Designing a nanobody against a DUF1330 domain protein

The target is a DUF1330 domain-containing protein from Alphaproteobacteria.

Target sequence: MPKGYIIGHLNIQNMEAFRVGYASKVGDLVSEVGGKFLVRGGNVAYREGDKADLDVVAEFPDIGTAEAFLASDSYKAIEPARKENTTGLFKLVEGV

Starting nanobody, numbered sequentially along the chain: QVQLQESGGGLVQPGGSLRLSCAASGSISSTSYMGWYRQAPGKQREPVAISDILGKTNYAEPVKGRFTISRDNAQNKVYLQMNSLKPEDTAVYYCWLFDFWTMEESWGQGTQVTVSS

Folding the sequences together gives this model.
């Protein structure tokens, strides 16, 4: 089955609020549903276009699992800390 | 474990300049953010300037155009050039590092900056 990918390119407006309310918590939630981070703040070796403060890629077993994760009560509880304290791109994409 | 040591604080008159330096012992990963926070007496600690390993920077509004953060990744150092200092900039300044991969945070002991006539 094709994997599901959450891909983020975020500019962080309030680092402490984002870190404490979202970044420190989301890793466990992703792991609980069988997901894992492939990229989380790694070095950018080449860039075209706009910069971002944080690049993330989280991989899920399939896109349906990723959709259920984003809709879950557990994720909804921490989602405001991301939305209120960052700007940029955040999307769910099906892999090959 | 990363340890951070600040230097460069002191007493300066309004309109003056100071350059803070922070040396990190240990390896700084590509997932680390480094920066400066400050805490004035009776106030909450607040971010001042933050830089990622590629040099992208964010500044608090009160210091934009006056303060400049820079990193020397080869020497594991971060600097804060503070120009046009105001009495409102008086605070203890803390070097800060956060690693997004390990979720580990490190703080320096702080260096006092006092802006007074």

All structures and effects on binding described here are computed, not measured.

Problem: The starting binder has no reliable pose, so its CDR1 residue Ser30 has no assignable contacts. Would Ser30Trp be predicted to bind better or worse?

Solution: Worse. The pose stays unresolved with the bulky tryptophan, so contacts offer no explanation. The start remains the running best.

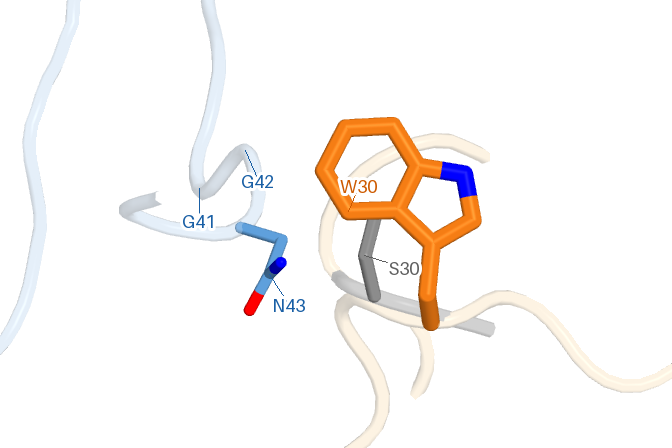
Ser30Trp near target Gly41, Gly42 and Asn43, with the old side chain gray, the new one orange and target residues blue. Throughout, dashed lines are the polar contacts of just the one model drawn; a bond that most other predictions lack is treated as absent in the text.

Problem: Identify the predicted impact of Ser30Pro, at the same unplaced serine.

Solution: Predicted binding is essentially unaffected. Proline finds no lasting contact with the target and is not kept.

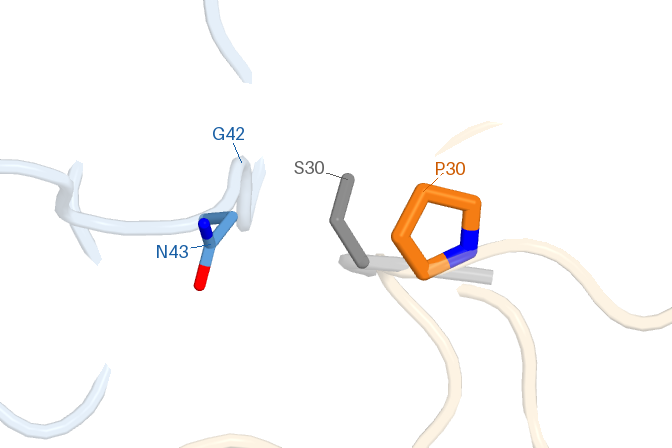
Ser30Pro near target Gly42 and Asn43.

Problem: Binder Asp52 in CDR2 and Met103 in CDR3 also lack defined partners. Does predicted binding hold up under Asp52Glu + Met103Phe?

Solution: No, it weakens, and the pair is dropped. Both side chains grow, but with the pose still uncertain neither can be blamed.

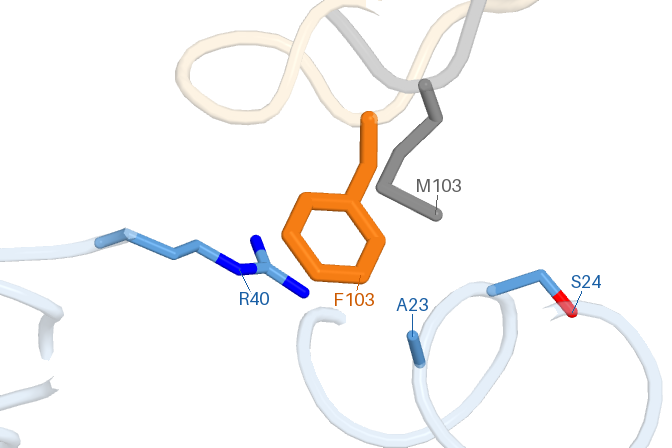
Met103Phe near target Ala23, Ser24 and Arg40.

Problem: Does Ile50Leu + Glu105Gly, at CDR2 and CDR3 positions with no established contacts yet, strengthen the modelled hold?

Solution: No, the modelled hold gets weaker. Reshaping one side chain and removing a charged one yields no dependable pose, and the start stands.

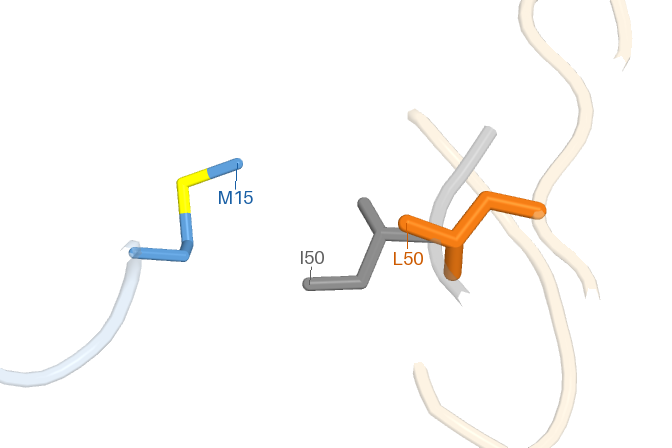
Ile50Leu near target Met15.

Problem: Trp101 in CDR3 has no assignable partner either. Would Trp101Pro be expected to bind better or worse than the running best?

Solution: Far better. A defined pose appears, with Pro101 resting against target Gly41. A compact ring can approach the exposed backbone of a glycine, and proline may also stiffen the loop in a useful shape. This becomes the running best.

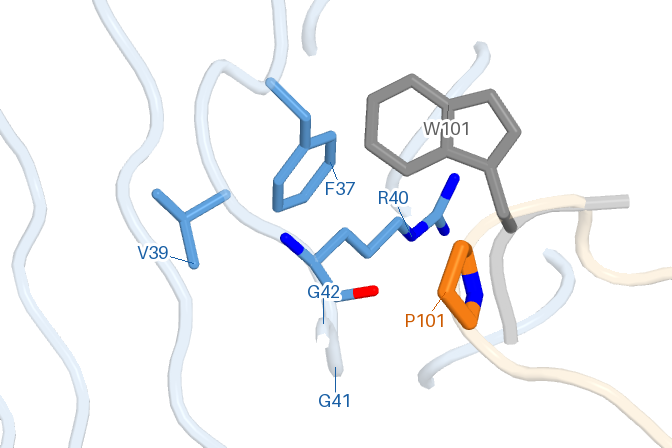
Trp101Pro near target Arg40, Gly41 and Gly42.

Problem: Binder Asn58 in CDR2 grazes target Gln13 and Met15, while Phe98 in CDR3 lies against target Arg19. What is the predicted impact of Asn58Gly + Phe98Tyr?

Solution: Predicted binding drops sharply, and the pose becomes unreliable again. Glycine may loosen CDR2, or the added hydroxyl may fit poorly; the trial cannot separate them. Neither is kept.

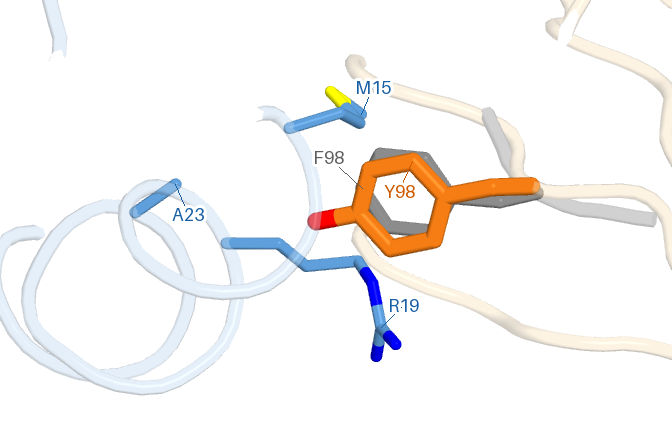
Phe98Tyr near target Met15, Arg19 and Ala23.

Problem: Thr31 in CDR1 sits against target Gly42 and Asn43. Does predicted binding survive Thr31Ser intact?

Solution: No, it weakens greatly, and threonine stays. Serine shifts to target Gly41, touching it and hydrogen bonding to its backbone, while binder Ser30 picks up Asn43. In this design, those contacts apparently cannot replace the fit provided by threonine's methyl group.

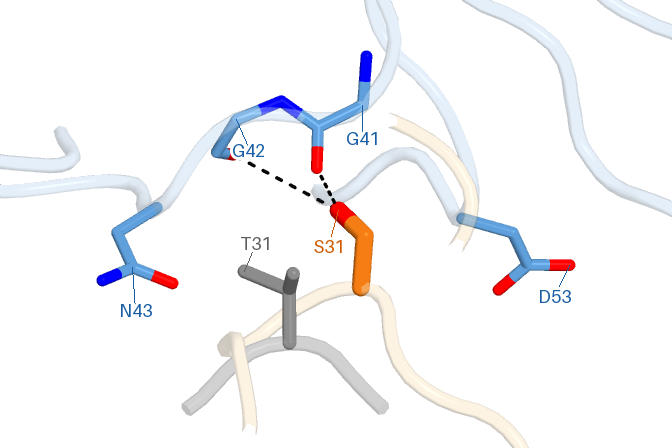
Thr31Ser near target Gly41, Gly42 and Asn43.

Problem: Phe100 in CDR3 nestles among target Ile12, Met15, Phe18, Ala23 and Leu54. Does Phe100Tyr strengthen the modelled hold?

Solution: No, it stays roughly where it was. Tyrosine trades Ile12 for target Arg40, and binder Pro101 loses Gly41. An aromatic ring still occupies this hydrophobic patch, which probably explains the tolerance. Phenylalanine is retained.

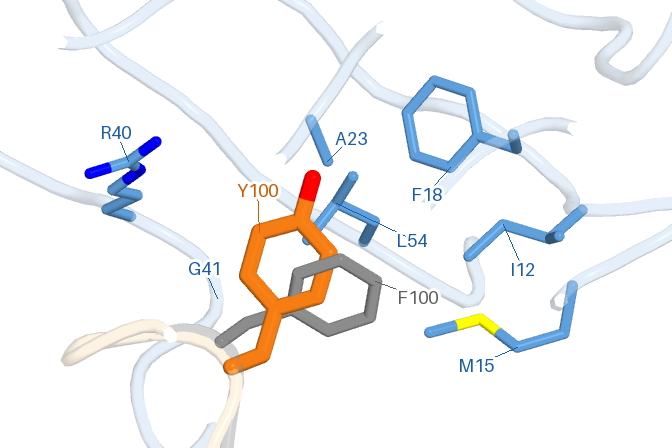
Phe100Tyr among target Ile12, Met15, Phe18, Ala23, Arg40 and Leu54.

Problem: Lys56 in CDR2 touches target Asp53 and forms a salt bridge with it. Would Lys56His be predicted to bind better or worse?

Solution: Worse, so lysine stays. Histidine touches target Lys51 and Asp53 and hydrogen bonds to the latter, but the salt bridge is gone. A shorter, mostly neutral side chain is probably a poorer partner for that carboxylate.

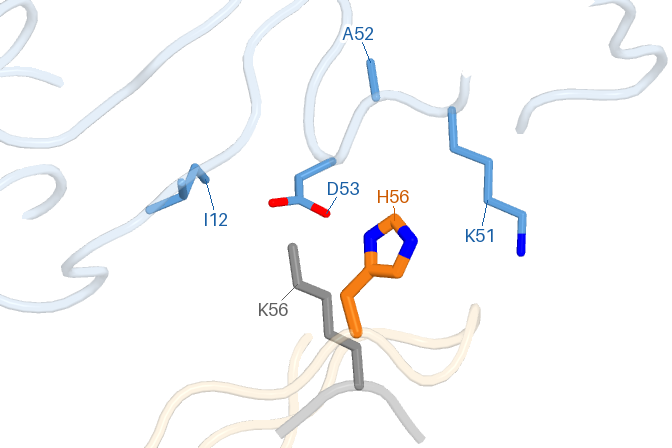
Lys56His near target Lys51 and Asp53.

Problem: Identify the predicted impact of Phe98Trp, at the binder ring that leans on target Arg19.

Solution: Predicted binding decreases steeply, and the replacement is discarded. Tryptophan reaches target Met15 and Ala23 as well as Arg19, and binder Thr31 gains packing and a backbone hydrogen bond with Gly41. However, binder Phe100 loses Ile12 and Met15 while picking up Arg40. The larger ring seems to crowd its neighbor out of position.

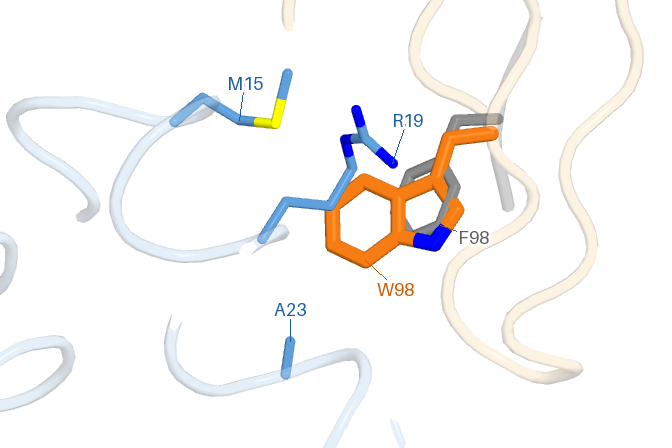
Phe98Trp near target Met15, Arg19 and Ala23.

Problem: Binder Asn58 only brushes target Gln13 and Met15. Does predicted binding survive Asn58Gln intact?

Solution: Yes, and it improves. Glutamine hydrogen bonds to the backbone of target Ile12 and Met15, the extra methylene presumably bringing the amide within reach. The running best now carries Trp101Pro + Asn58Gln.

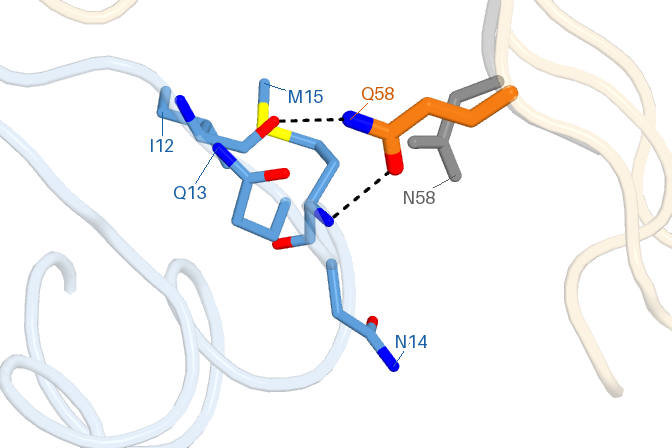
Asn58Gln near target Ile12, Gln13, Asn14 and Met15.

Problem: Binder Pro101 touches target Gly41, and Glu105 lies along target Arg19 in a salt bridge. Does Pro101Gln + Glu105Asp strengthen the modelled hold?

Solution: No, the modelled hold gets much weaker, and both are dropped. Gln101 contacts target Gly41 and Gly42, and its backbone hydrogen bonds to Arg40. Asp105 keeps the bridge but loses the packing. Binder Thr31 slides from Gly42 and Asn43 to Gly41, Tyr33 gains Arg19, and Tyr37 stops packing against target Glu16. A looser loop or a shorter acid could underlie this rearrangement.

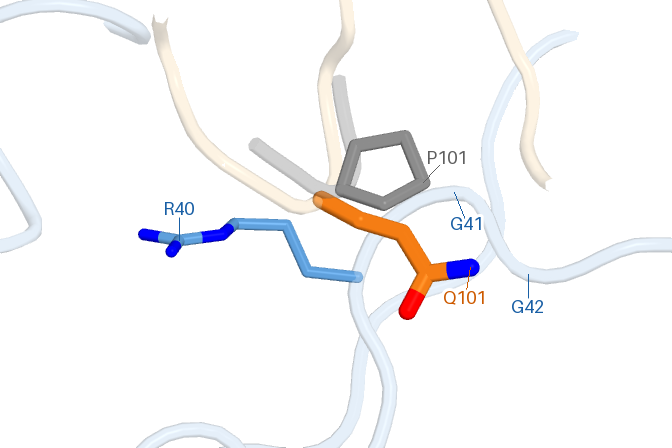
Pro101Gln near target Arg40, Gly41 and Gly42.

Problem: Glu104 in CDR3 makes no persistent target contact. Would Glu104Arg be expected to bind better or worse?

Solution: Neither; about the same. Arginine also stays clear of the target, which is likely why reversing the charge matters so little. It is not adopted.

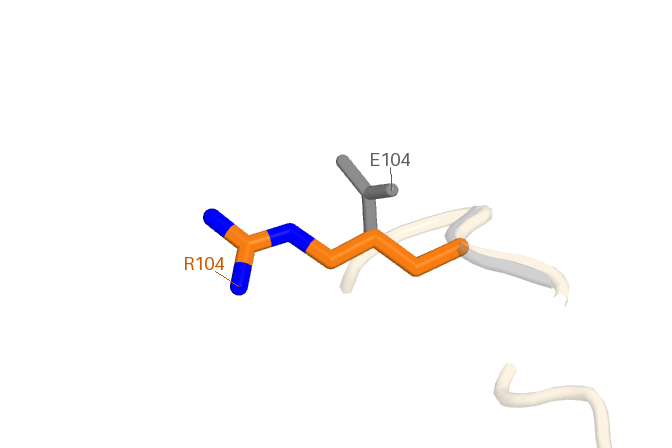
Glu104Arg, with no target residue close enough to be drawn.

Problem: Binder Gln58 hydrogen bonds to the target backbone at Ile12 and Met15, and Pro101 meets Gly41. What is the predicted impact of Gln58Glu + Pro101Leu?

Solution: Predicted binding falls a long way, and neither is kept. Glu58 touches target Asn14 and Met15 but retains only the Met15 hydrogen bond, consistent with losing the amide donor; binder Lys56 bonds to Ile12 instead. Leu101 hardly reaches Arg40, Thr31 again moves to Gly41, and Phe100 loses Met15. Either replacement could be responsible.

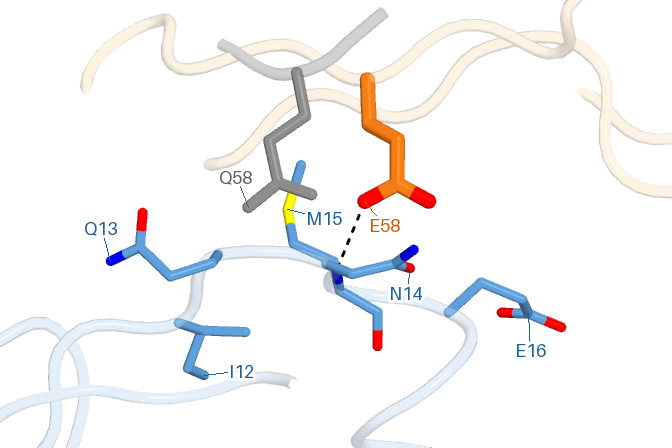
Gln58Glu near target Ile12, Asn14 and Met15.

Problem: Tyr33 in CDR1 presses on target Met15, and binder Pro101 on Gly41. Does predicted binding survive Tyr33Glu + Pro101Tyr?

Solution: No, it weakens severely, and no trustworthy pose remains. A charge beside the hydrophobic methionine and a large ring at 101 are both plausible causes. The running best is unchanged.

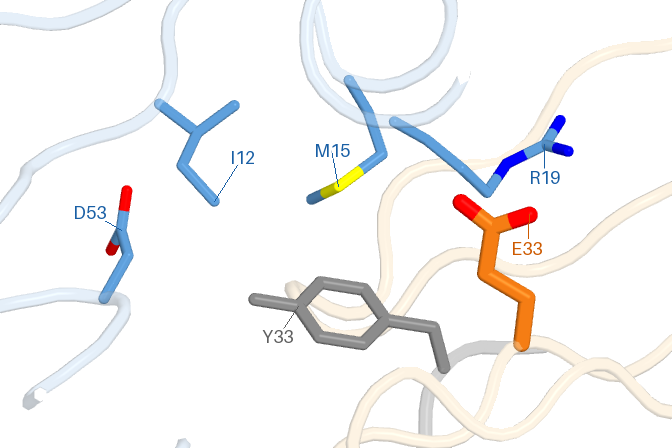
Tyr33Glu near target Ile12, Met15, Arg19 and Asp53.

Problem: In CDR2, the binder's Leu54 rests on target Lys51, while Thr57 has no stable contact. Does Leu54Asp + Thr57Ala strengthen the modelled hold?

Solution: Yes, it does, and both join the running best. Asp54 forms a salt bridge with Lys51, Ala57 stays out of contact, and binder Lys56 keeps its bridge to target Asp53 while losing the packing. The new charge pair is the likely benefit, though neither replacement is tested alone.

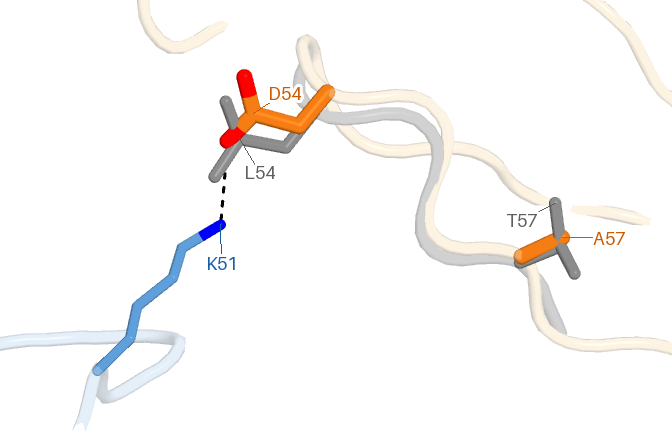
Leu54Asp + Thr57Ala near target Lys51.

Problem: Binder Asp52 lies close to the like-charged target Asp53, with which Lys56 forms a salt bridge. Would Asp52Val + Lys56Arg be predicted to bind better or worse?

Solution: Worse, and the pair is dropped. Val52 packs against Asp53 and Arg56 keeps the bridge. Binder Tyr33 and Ile53 also gain contacts with Asp53, and Asp54 packs against Lys51. These gains do not explain the decline, although surrounding a carboxylate with nonpolar groups may carry a cost.

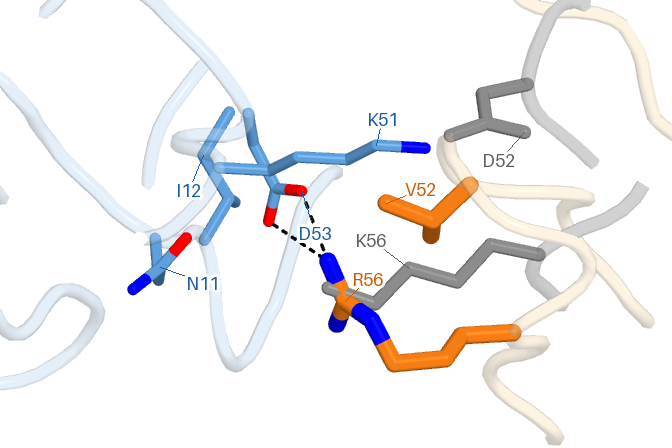
Asp52Val + Lys56Arg near target Lys51 and Asp53.

Problem: Binder Thr31 contacts target Gly42 and Asn43, and Asp52 still neighbors target Asp53. Identify the predicted impact of Thr31Ser + Asp52Asn.

Solution: Predicted binding is about the same, so neither is adopted. Ser31 again hydrogen bonds to Gly41, Asn52 to Asp53, and binder Ser30 to Asn43. Asp54 and Gln58 add packing, while Phe100 loses target Ala23 and Met103 loses Ser24. Relieving the repulsion may offset the serine's earlier cost, but the running best has also changed since then.

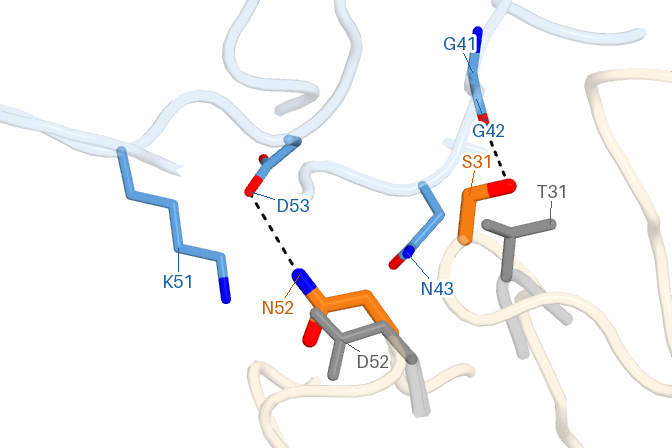
Thr31Ser + Asp52Asn near target Gly41, Gly42, Asn43 and Asp53.

The best design overall carries Leu54Asp + Thr57Ala + Asn58Gln + Trp101Pro. It has a confidently modelled interface and is predicted to bind far better than the start.

Final sequence: QVQLQESGGGLVQPGGSLRLSCAASGSISSTSYMGWYRQAPGKQREPVAISDIDGKAQYAEPVKGRFTISRDNAQNKVYLQMNSLKPEDTAVYYCWLFDFPTMEESWGQGTQVTVSS

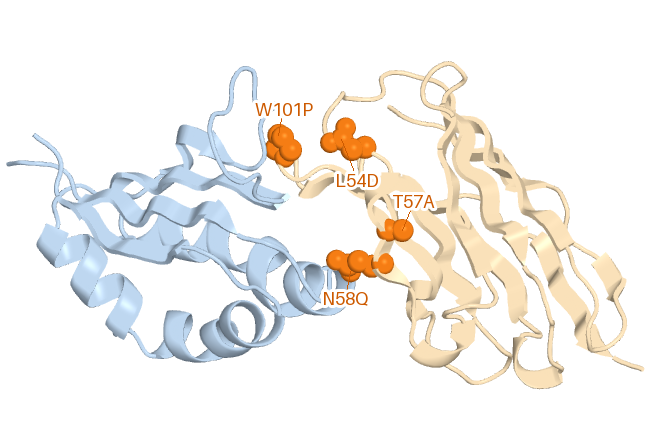
The final complex, with the target pale blue, the binder pale orange and side chains that differ from the start as orange spheres.

For this target, the predictions favor a compact proline at binder position 101 against target Gly41, and phenylalanine or tyrosine at 100 in the hydrophobic patch around target Met15, Phe18 and Ala23. In the model, binder Trp96, Phe98 and Glu105 gather around target Arg19, Tyr33 and Ile50 cover Met15, and framework Tyr37 hydrogen bonds to Glu16 and Arg19. Binder Thr31 meets Gly42 and Asn43, and Met103 meets Ala23, Ser24 and Arg40.

In CDR2, they favor glutamine at 58 to reach the target backbone, lysine at 56 opposite target Asp53 and, tentatively, aspartate at 54 opposite target Lys51. They disfavor tryptophan at 98, histidine at 56, serine alone at 31 and every design tried with a larger residue at 101. Extra contacts are a poor guide when they come at the expense of the existing fit.